Student: How can an antibody cover a helical surface where charged side chains sit right beside greasy ones? The target is a YheE family protein from the Terrabacteria group.

Target sequence: MIQHFNYKPLYANAQLPGWRLQFFYERQRYEAEYEKDGSIKWLTAPPSNEQKVKEMIHELMLFHVYE

Starting antibody Fv: VH: QVQLQQPGTELVNPGASLKMSCKTSGYEIAGFFMHWVKQTPGQGLEWIGAILPLLGHISYSQKFKGKATLTTDTSSSTAYMQLSSLTSEDSAVYYCARSSFRGLAYWGQGTSVTVSS VL: QIVLTQSPSSLAVSVGEKVTLSCKSSQSVLLSKRDINGLAWYQQKSGRSPKLLLHWGSTRDSGVPDRFTGSGSGTDFTLTISSVKAEDLAVYYCQQRKSTLVTFGGGTKLEIK

Predicted structure:
Amino acid sequence: MIQHFNYKPLYANAQLPGWRLQFFYERQRYEAEYEKDGSIKWLTAPPSNEQKVKEMIHELMLFHVYE
Amino acid sequence: QVQLQQPGTELVNPGASLKMSCKTSGYEIAGFFMHWVKQTPGQGLEWIGAILPLLGHISYSQKFKGKATLTTDTSSSTAYMQLSSLTSEDSAVYYCARSSFRGLAYWGQGTSVTVSS
Amino acid sequence: QIVLTQSPSSLAVSVGEKVTLSCKSSQSVLLSKRDINGLAWYQQKSGRSPKLLLHWGSTRDSGVPDRFTGSGSGTDFTLTISSVKAEDLAVYYCQQRKSTLVTFGGGTKLEIK
């Protein structure tokens, strides 16, 4: 379960895509950048269940980044 | 393997409420939108609403505000939709469908609801 | 609310024919931040749940045959079946995902002669 999911724009201009993500998953803290093309760039080591966590991140970001 | 399991049929009295279930497996229910879709026999698909438990997001089609209530029970991996004040116009097949980045990729088999007269 | 209008409402064709199905949106479904269209296509066979065919306008879902192609942008979209097979008998729906308020088109029923 992802917990304490938080996102912030990377740029002062909110019209530019790009977000900093912070969250916990299985008691580990993760930090990543969510790019314009939907790619996820890990700033910490990626989780062992990387694909499963990426799918959840895409859902959490879906309407926040596409509106 | 993602699976969504719905009861096959429900027969209910007019004026009653019905809470139908969508039991999930193969993924973490709190992290994905669960959508609900109505299909009247011989008619198209009609979106009811969606819920994303982790963010507390719930949205409804305007037509279904006050009619449908969406909830989840994360501990049992089950999504619920309650329909209130049932009439014959509520007789339909109701689907749950899990969102993915690409679309509504996983669907339950549907619950056929008949509101008896 | 974004209204999706599908045409024709039904058609019957022979195996091997090319079929083009239309979906027109009352508003653009282009998500300008990603330059992608929030439009999906579903196939529903009688007595079955809908199945995702195409997403983001033109991308085939896993396992969908390449005879199914999507095209269009903004408000006008098409689903093309290049050589229809008997198993393609179904109703086809478009769906927009431009916003959190999802809508479906009315469907196109494809029959096989």

Tutor: It has to bury the greasy groups without stranding the charges. Every structure and binding outcome here is a prediction from modeled complexes, not a measurement. H: and L: mark the heavy and light chains, target residues have no prefix, and numbering is sequential along each chain.

Student: Where does the first trial, H:G31K with L:L31V, stand against the start?

Tutor: Far behind in predicted binding. H:Gly31 in CDR-H1 only grazes Met56 and Glu59, while L:Leu31 in CDR-L1 rests on Tyr66. The variant has no reliable modeled pose. Lysine may crowd a spot that suits glycine, but the edits aren't separated.

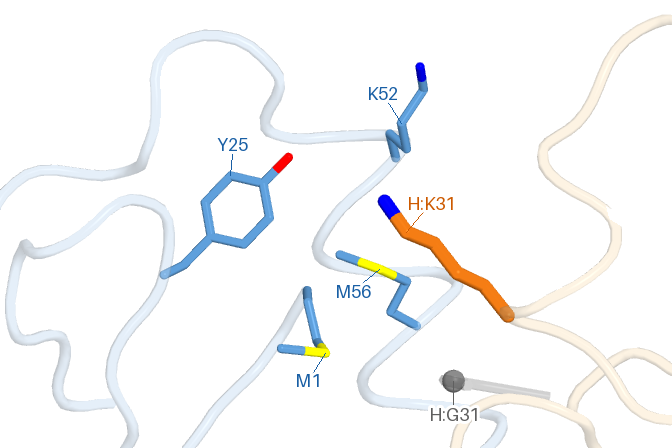
H:G31K near Met1, Tyr25, Lys52 and Met56, with the old side chain gray, the new one orange and target residues blue. Each close-up shows one of several predicted models, with close polar atoms joined by dashes; the discussion ignores those that don't recur across predictions.

Student: Do H:E28F and H:G31M disrupt association?

Tutor: Yes, they are predicted to, and again the pose is uncertain. H:Glu28 in CDR-H1 hydrogen-bonds to Tyr25 and the Met1 backbone and forms a salt bridge with Lys52. Phenylalanine can do none of that, though methionine's bulk at H:31 could also be responsible.

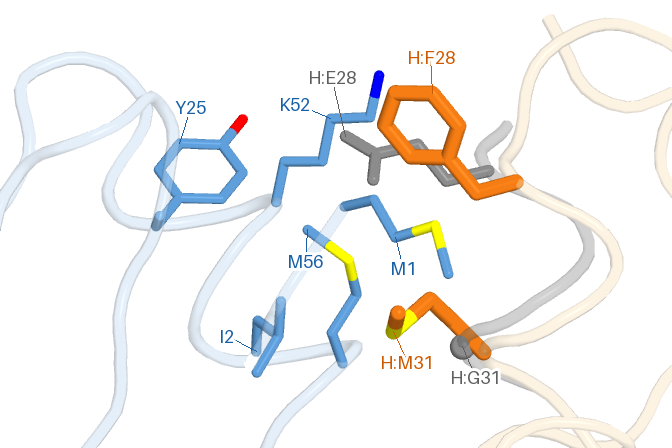
H:E28F and H:G31M near Met1, Tyr25, Lys52 and Met56.

Student: Any binding penalty from L:R34M?

Tutor: None; the prediction is a bonus. L:Arg34 in CDR-L1 hydrogen-bonds to Tyr66 and the backbones of Lys36 and Asp37. Methionine gives those up and lies against Val65. H:Leu52, H:Leu55 and H:His57 gain contact with Phe63, while H:Phe101 leaves Tyr66. Removing a positive charge beside Lys36 may help the antibody settle onto the greasy patch. This edit carries forward.

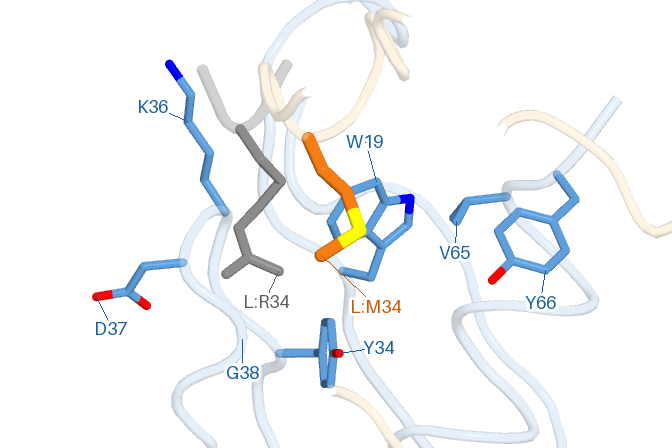
L:R34M near Lys36, Asp37, Val65 and Tyr66.

Student: Is H:F32Y an improvement or a regression over the best design so far?

Tutor: A predicted regression. H:Phe32 in CDR-H1 lies across Glu55, Met56 and Glu59 on the helix. Tyrosine adds only a hydroxyl, which perhaps lacks room or a partner, but there is no dependable pose to check.

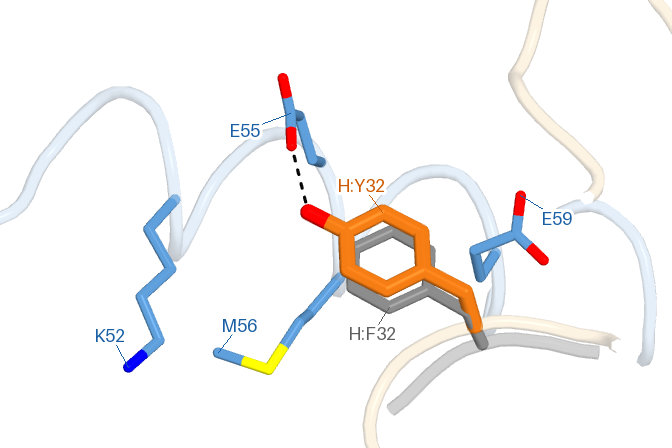
H:F32Y near Glu55, Met56 and Glu59.

Student: Quick check on L:M34W: gain, loss or wash?

Tutor: A computed loss. Tryptophan keeps Val65 and also reaches Trp19, Tyr34 and Lys36. Elsewhere, H:Phe33 gains packing against Glu59, but H:Leu52 loses Phe63. The large, rigid ring may shift the fit, so touching more residues need not help.

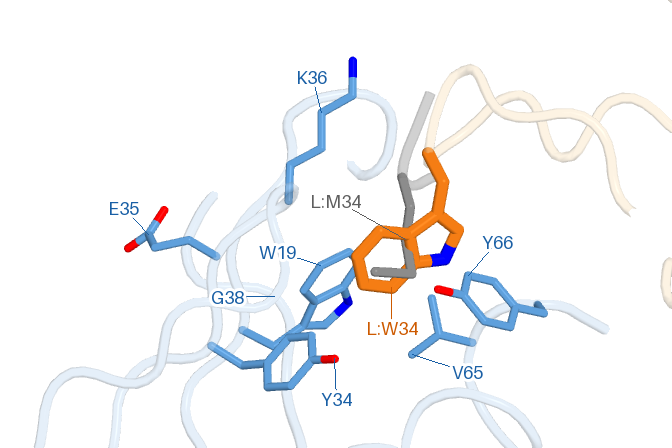
L:M34W near Trp19, Tyr34, Lys36 and Val65.

Student: Where does L:W56L stand?

Tutor: Behind the best design so far, by prediction. L:Trp56 in CDR-L2 covers Leu62, whereas the smaller leucine makes no lasting contact. H:Glu28 also loses its bond to Tyr25, and H:Leu54 leaves Ile2 and Leu60, suggesting that the tryptophan helps position the whole antibody.

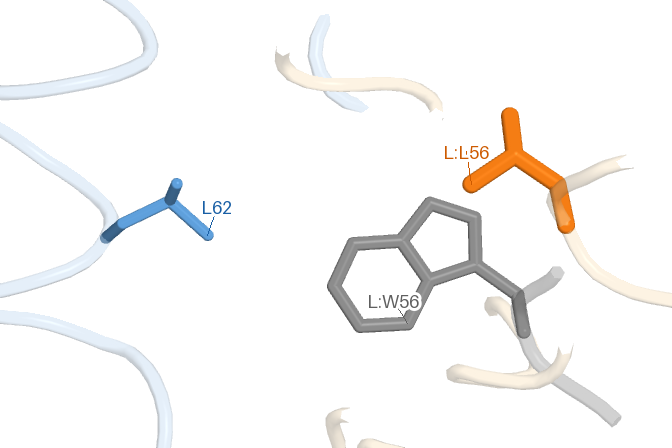
L:W56L near Leu62.

Student: Do L:L31V and L:T100W disrupt association?

Tutor: No, they are predicted to promote it. At L:31, valine keeps Tyr66 but gives up Val65. At L:100 in CDR-L3, threonine touches Phe63 and Tyr66, and tryptophan only Phe63. H:Leu54 loses Ile2. A broad ring against Phe63 could compensate, though the contacts don't establish why the pair helps. Both carry forward, so valine is tolerated here despite featuring in the first trial.

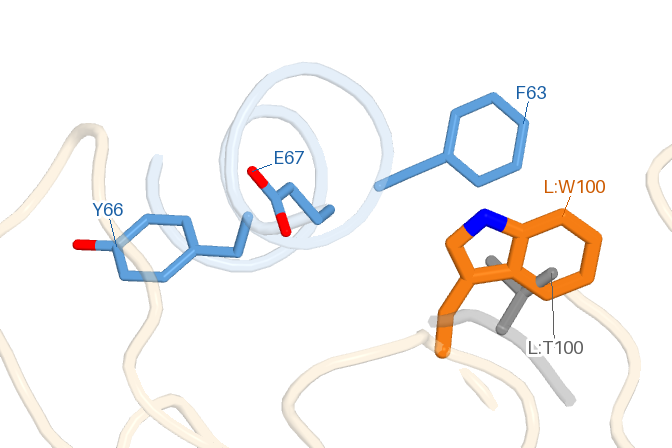
L:T100W near Phe63, Tyr66 and Glu67.

Student: Any penalty from L:R97Q with L:W100Y?

Tutor: Yes, a large predicted one. L:Arg97 in CDR-L3 leans on Leu62, and the shorter glutamine has no stable contact. Tyrosine still meets Phe63, with a smaller ring. H:Phe33 picks up Leu62 and L:Lys33 picks up Val65, yet either edit may leave this hydrophobic stretch less well covered.

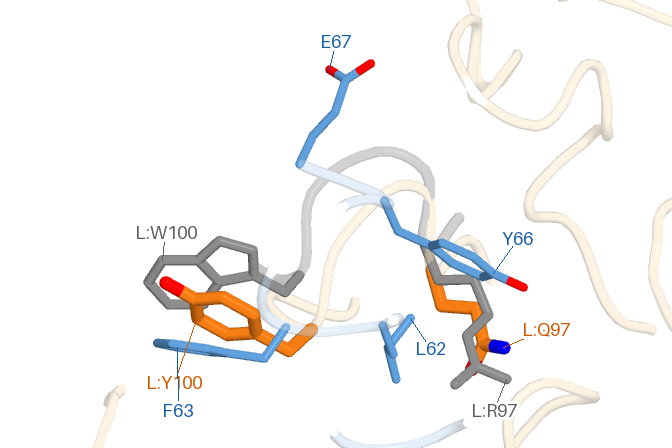
L:W100Y and L:R97Q near Leu62, Phe63 and Tyr66.

Student: Are H:F101M and L:K98H an improvement or a regression?

Tutor: A large regression in modeled binding. H:Phe101 in CDR-H3 spans His58, Leu62 and Tyr66; methionine retains only His58. In CDR-L3, histidine trades the salt bridge between L:Lys98 and Glu67 for packing and a hydrogen bond to that residue's backbone. Lost aromatic coverage and lost charge pairing are both plausible causes.

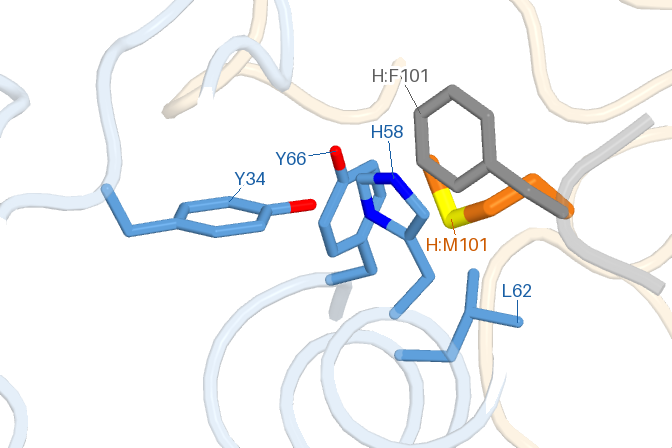
H:F101M near His58, Leu62 and Tyr66.

Student: H:F101Y with L:V31I: gain, loss or wash?

Tutor: A large predicted loss. Tyrosine keeps His58, touches Gly38 and hydrogen-bonds to the Asp37 backbone, but leaves Leu62 and Tyr66. Isoleucine meets Tyr66 just as valine does. The new bond may draw the ring off its hydrophobic partners, although isoleucine's extra bulk could matter too.

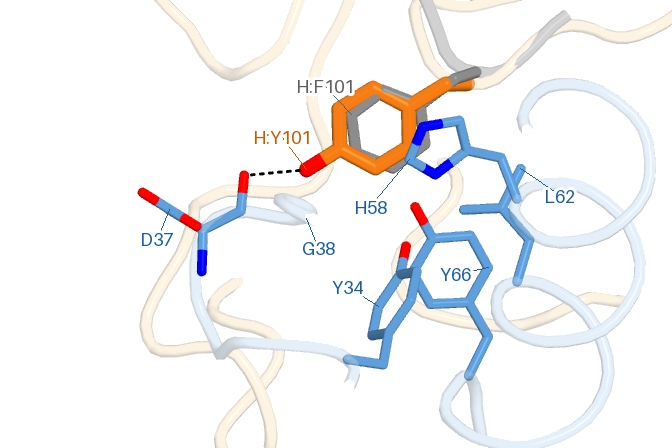
H:F101Y near Asp37, Gly38, His58, Leu62 and Tyr66.

Student: Where do H:L55F and L:M34F leave the design?

Tutor: Behind in expected binding. At H:55 in CDR-H2, phenylalanine keeps leucine's partners, Leu60 and Phe63, and adds His64. L:Met34 now touches Trp19, Lys36 and Tyr66, and its replacement adds Pro17, Tyr34 and Val65. Both rings reach further, so the contacts don't explain the decline.

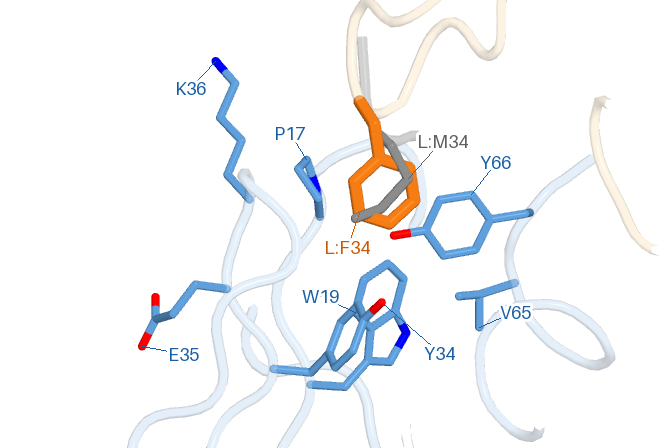
L:M34F near Pro17, Trp19, Tyr34, Lys36, Val65 and Tyr66.

Student: Do H:L52F and H:S99G disrupt association?

Tutor: No, the prediction is stronger association. H:Leu52 in CDR-H2 has no consistent contact at this stage, while phenylalanine reaches Glu59 and Leu60. Glycine removes the hydrogen bond from H:Ser99 in CDR-H3 to Glu59, but the H:Ser100 backbone now supplies one. H:Arg98 gains a salt bridge with Glu55, and L:Lys33 bonds to the Ala14 backbone. The ring may fill a gap while glycine lets its loop adjust. Both carry forward, with the credit undivided.

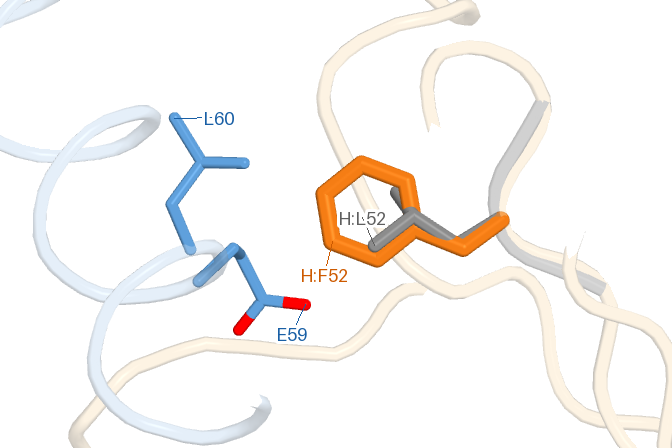
H:L52F near Glu59 and Leu60.

Student: Any penalty from H:E28K with H:S100G?

Tutor: Yes, a computed penalty. Lysine still touches Met1 but loses glutamate's hydrogen bonds to Tyr25 and the Met1 backbone, along with the Met56 contact. Glycine preserves the backbone bond to Glu59, and H:Phe33 gains packing there. That points toward the charge reversal, though a looser CDR-H3 could contribute.

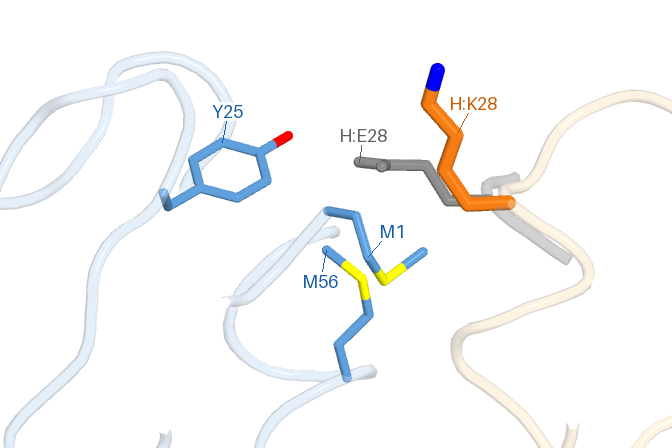
H:E28K near Met1, Tyr25 and Met56.

Student: Are H:L55W and L:M34L an improvement or a regression?

Tutor: A large predicted regression. Tryptophan meets the same Leu60 and Phe63 as leucine. At L:34, leucine exchanges Trp19, Lys36 and Tyr66 for Val65 and a backbone-to-backbone bond with Asp37. New contacts form elsewhere with Leu62, Phe63 and His64, but H:Glu28 loses Tyr25 and Met56, and H:Phe52 loses Glu59. Either edit may push the antibody out of register.

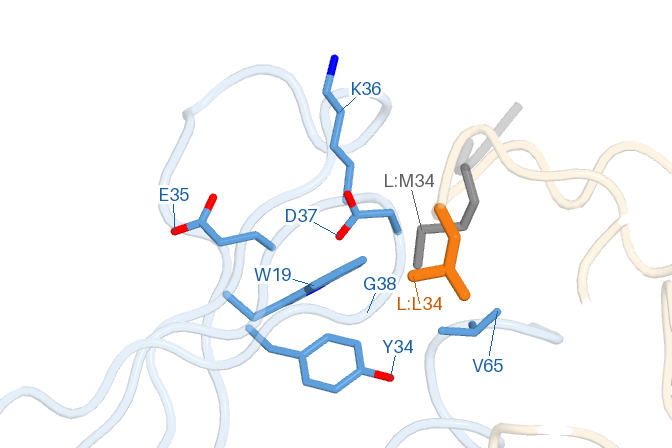
L:M34L near Trp19, Lys36, Asp37 and Val65.

Student: H:F101Y with L:M34F: gain, loss or wash?

Tutor: A predicted wash, so neither is kept. Tyrosine holds His58 and Tyr66 while losing Gly38. Phenylalanine keeps methionine's partners and adds Tyr34 and Val65. Each edit appeared earlier in a losing pair, so their effects seem to depend on the surrounding residues. Notably, this tyrosine stays on Tyr66.

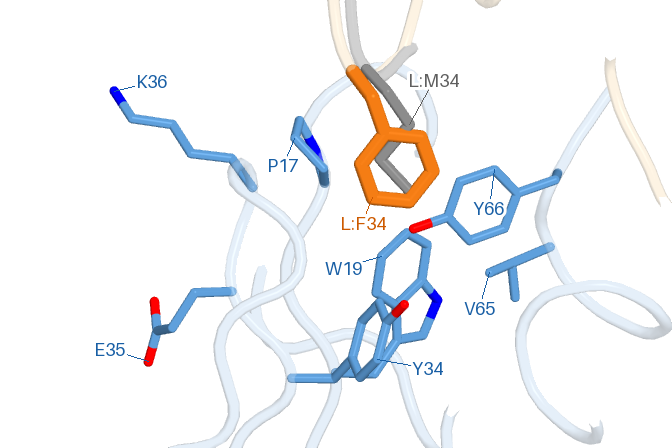
L:M34F near Trp19, Tyr34, Lys36, Val65 and Tyr66.

Student: Which design is best overall?

Tutor: The one carrying L:R34M, L:L31V, L:T100W, H:L52F and H:S99G. Its predicted binding is far better than the start's, and its interface is modeled with confidence.

Final sequence: VH: QVQLQQPGTELVNPGASLKMSCKTSGYEIAGFFMHWVKQTPGQGLEWIGAIFPLLGHISYSQKFKGKATLTTDTSSSTAYMQLSSLTSEDSAVYYCARGSFRGLAYWGQGTSVTVSS VL: QIVLTQSPSSLAVSVGEKVTLSCKSSQSVLVSKMDINGLAWYQQKSGRSPKLLLHWGSTRDSGVPDRFTGSGSGTDFTLTISSVKAEDLAVYYCQQRKSWLVTFGGGTKLEIK

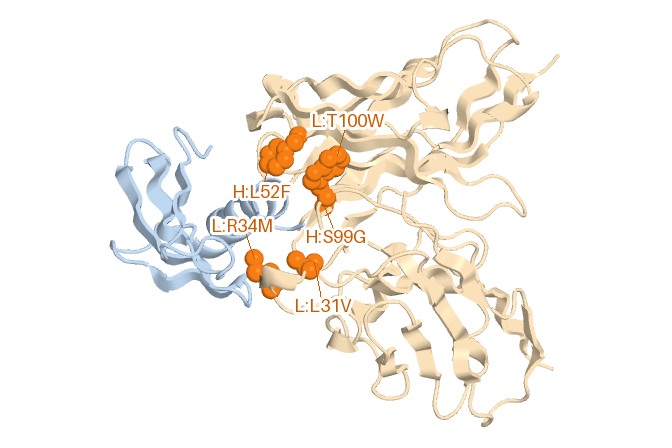
The whole final complex, with the target pale blue, the binder pale orange and side chains that differ from the start as orange spheres.

Student: What does this target want from a binder?

Tutor: The predictions favor hydrophobic coverage of the helix and the residues just after it. That means phenylalanine at H:32 over Met56, phenylalanine at H:52 and leucine at H:55 around Leu60, tryptophan at L:100 against Phe63, and an aromatic H:101 between His58 and Tyr66. Tyr66 also meets L:Trp56, L:Val31 and the flexible, uncharged L:Met34.

They also favor well-placed polar partners: H:Glu28 for Tyr25 and the Met1 backbone, H:Arg98 for Glu55, and the backbones of H:Phe33 and H:Ser100 for Glu59, alongside glycine at H:99.

The predictions argue against tyrosine at H:32, leucine at L:56, and arginine or tryptophan at L:34. On evidence from paired edits only, they also discourage enlarging H:31 or H:55 and replacing H:Glu28, L:Arg97 or L:Lys98. They favor side chains that fit without displacing their neighbors, rather than those that simply touch more of the target.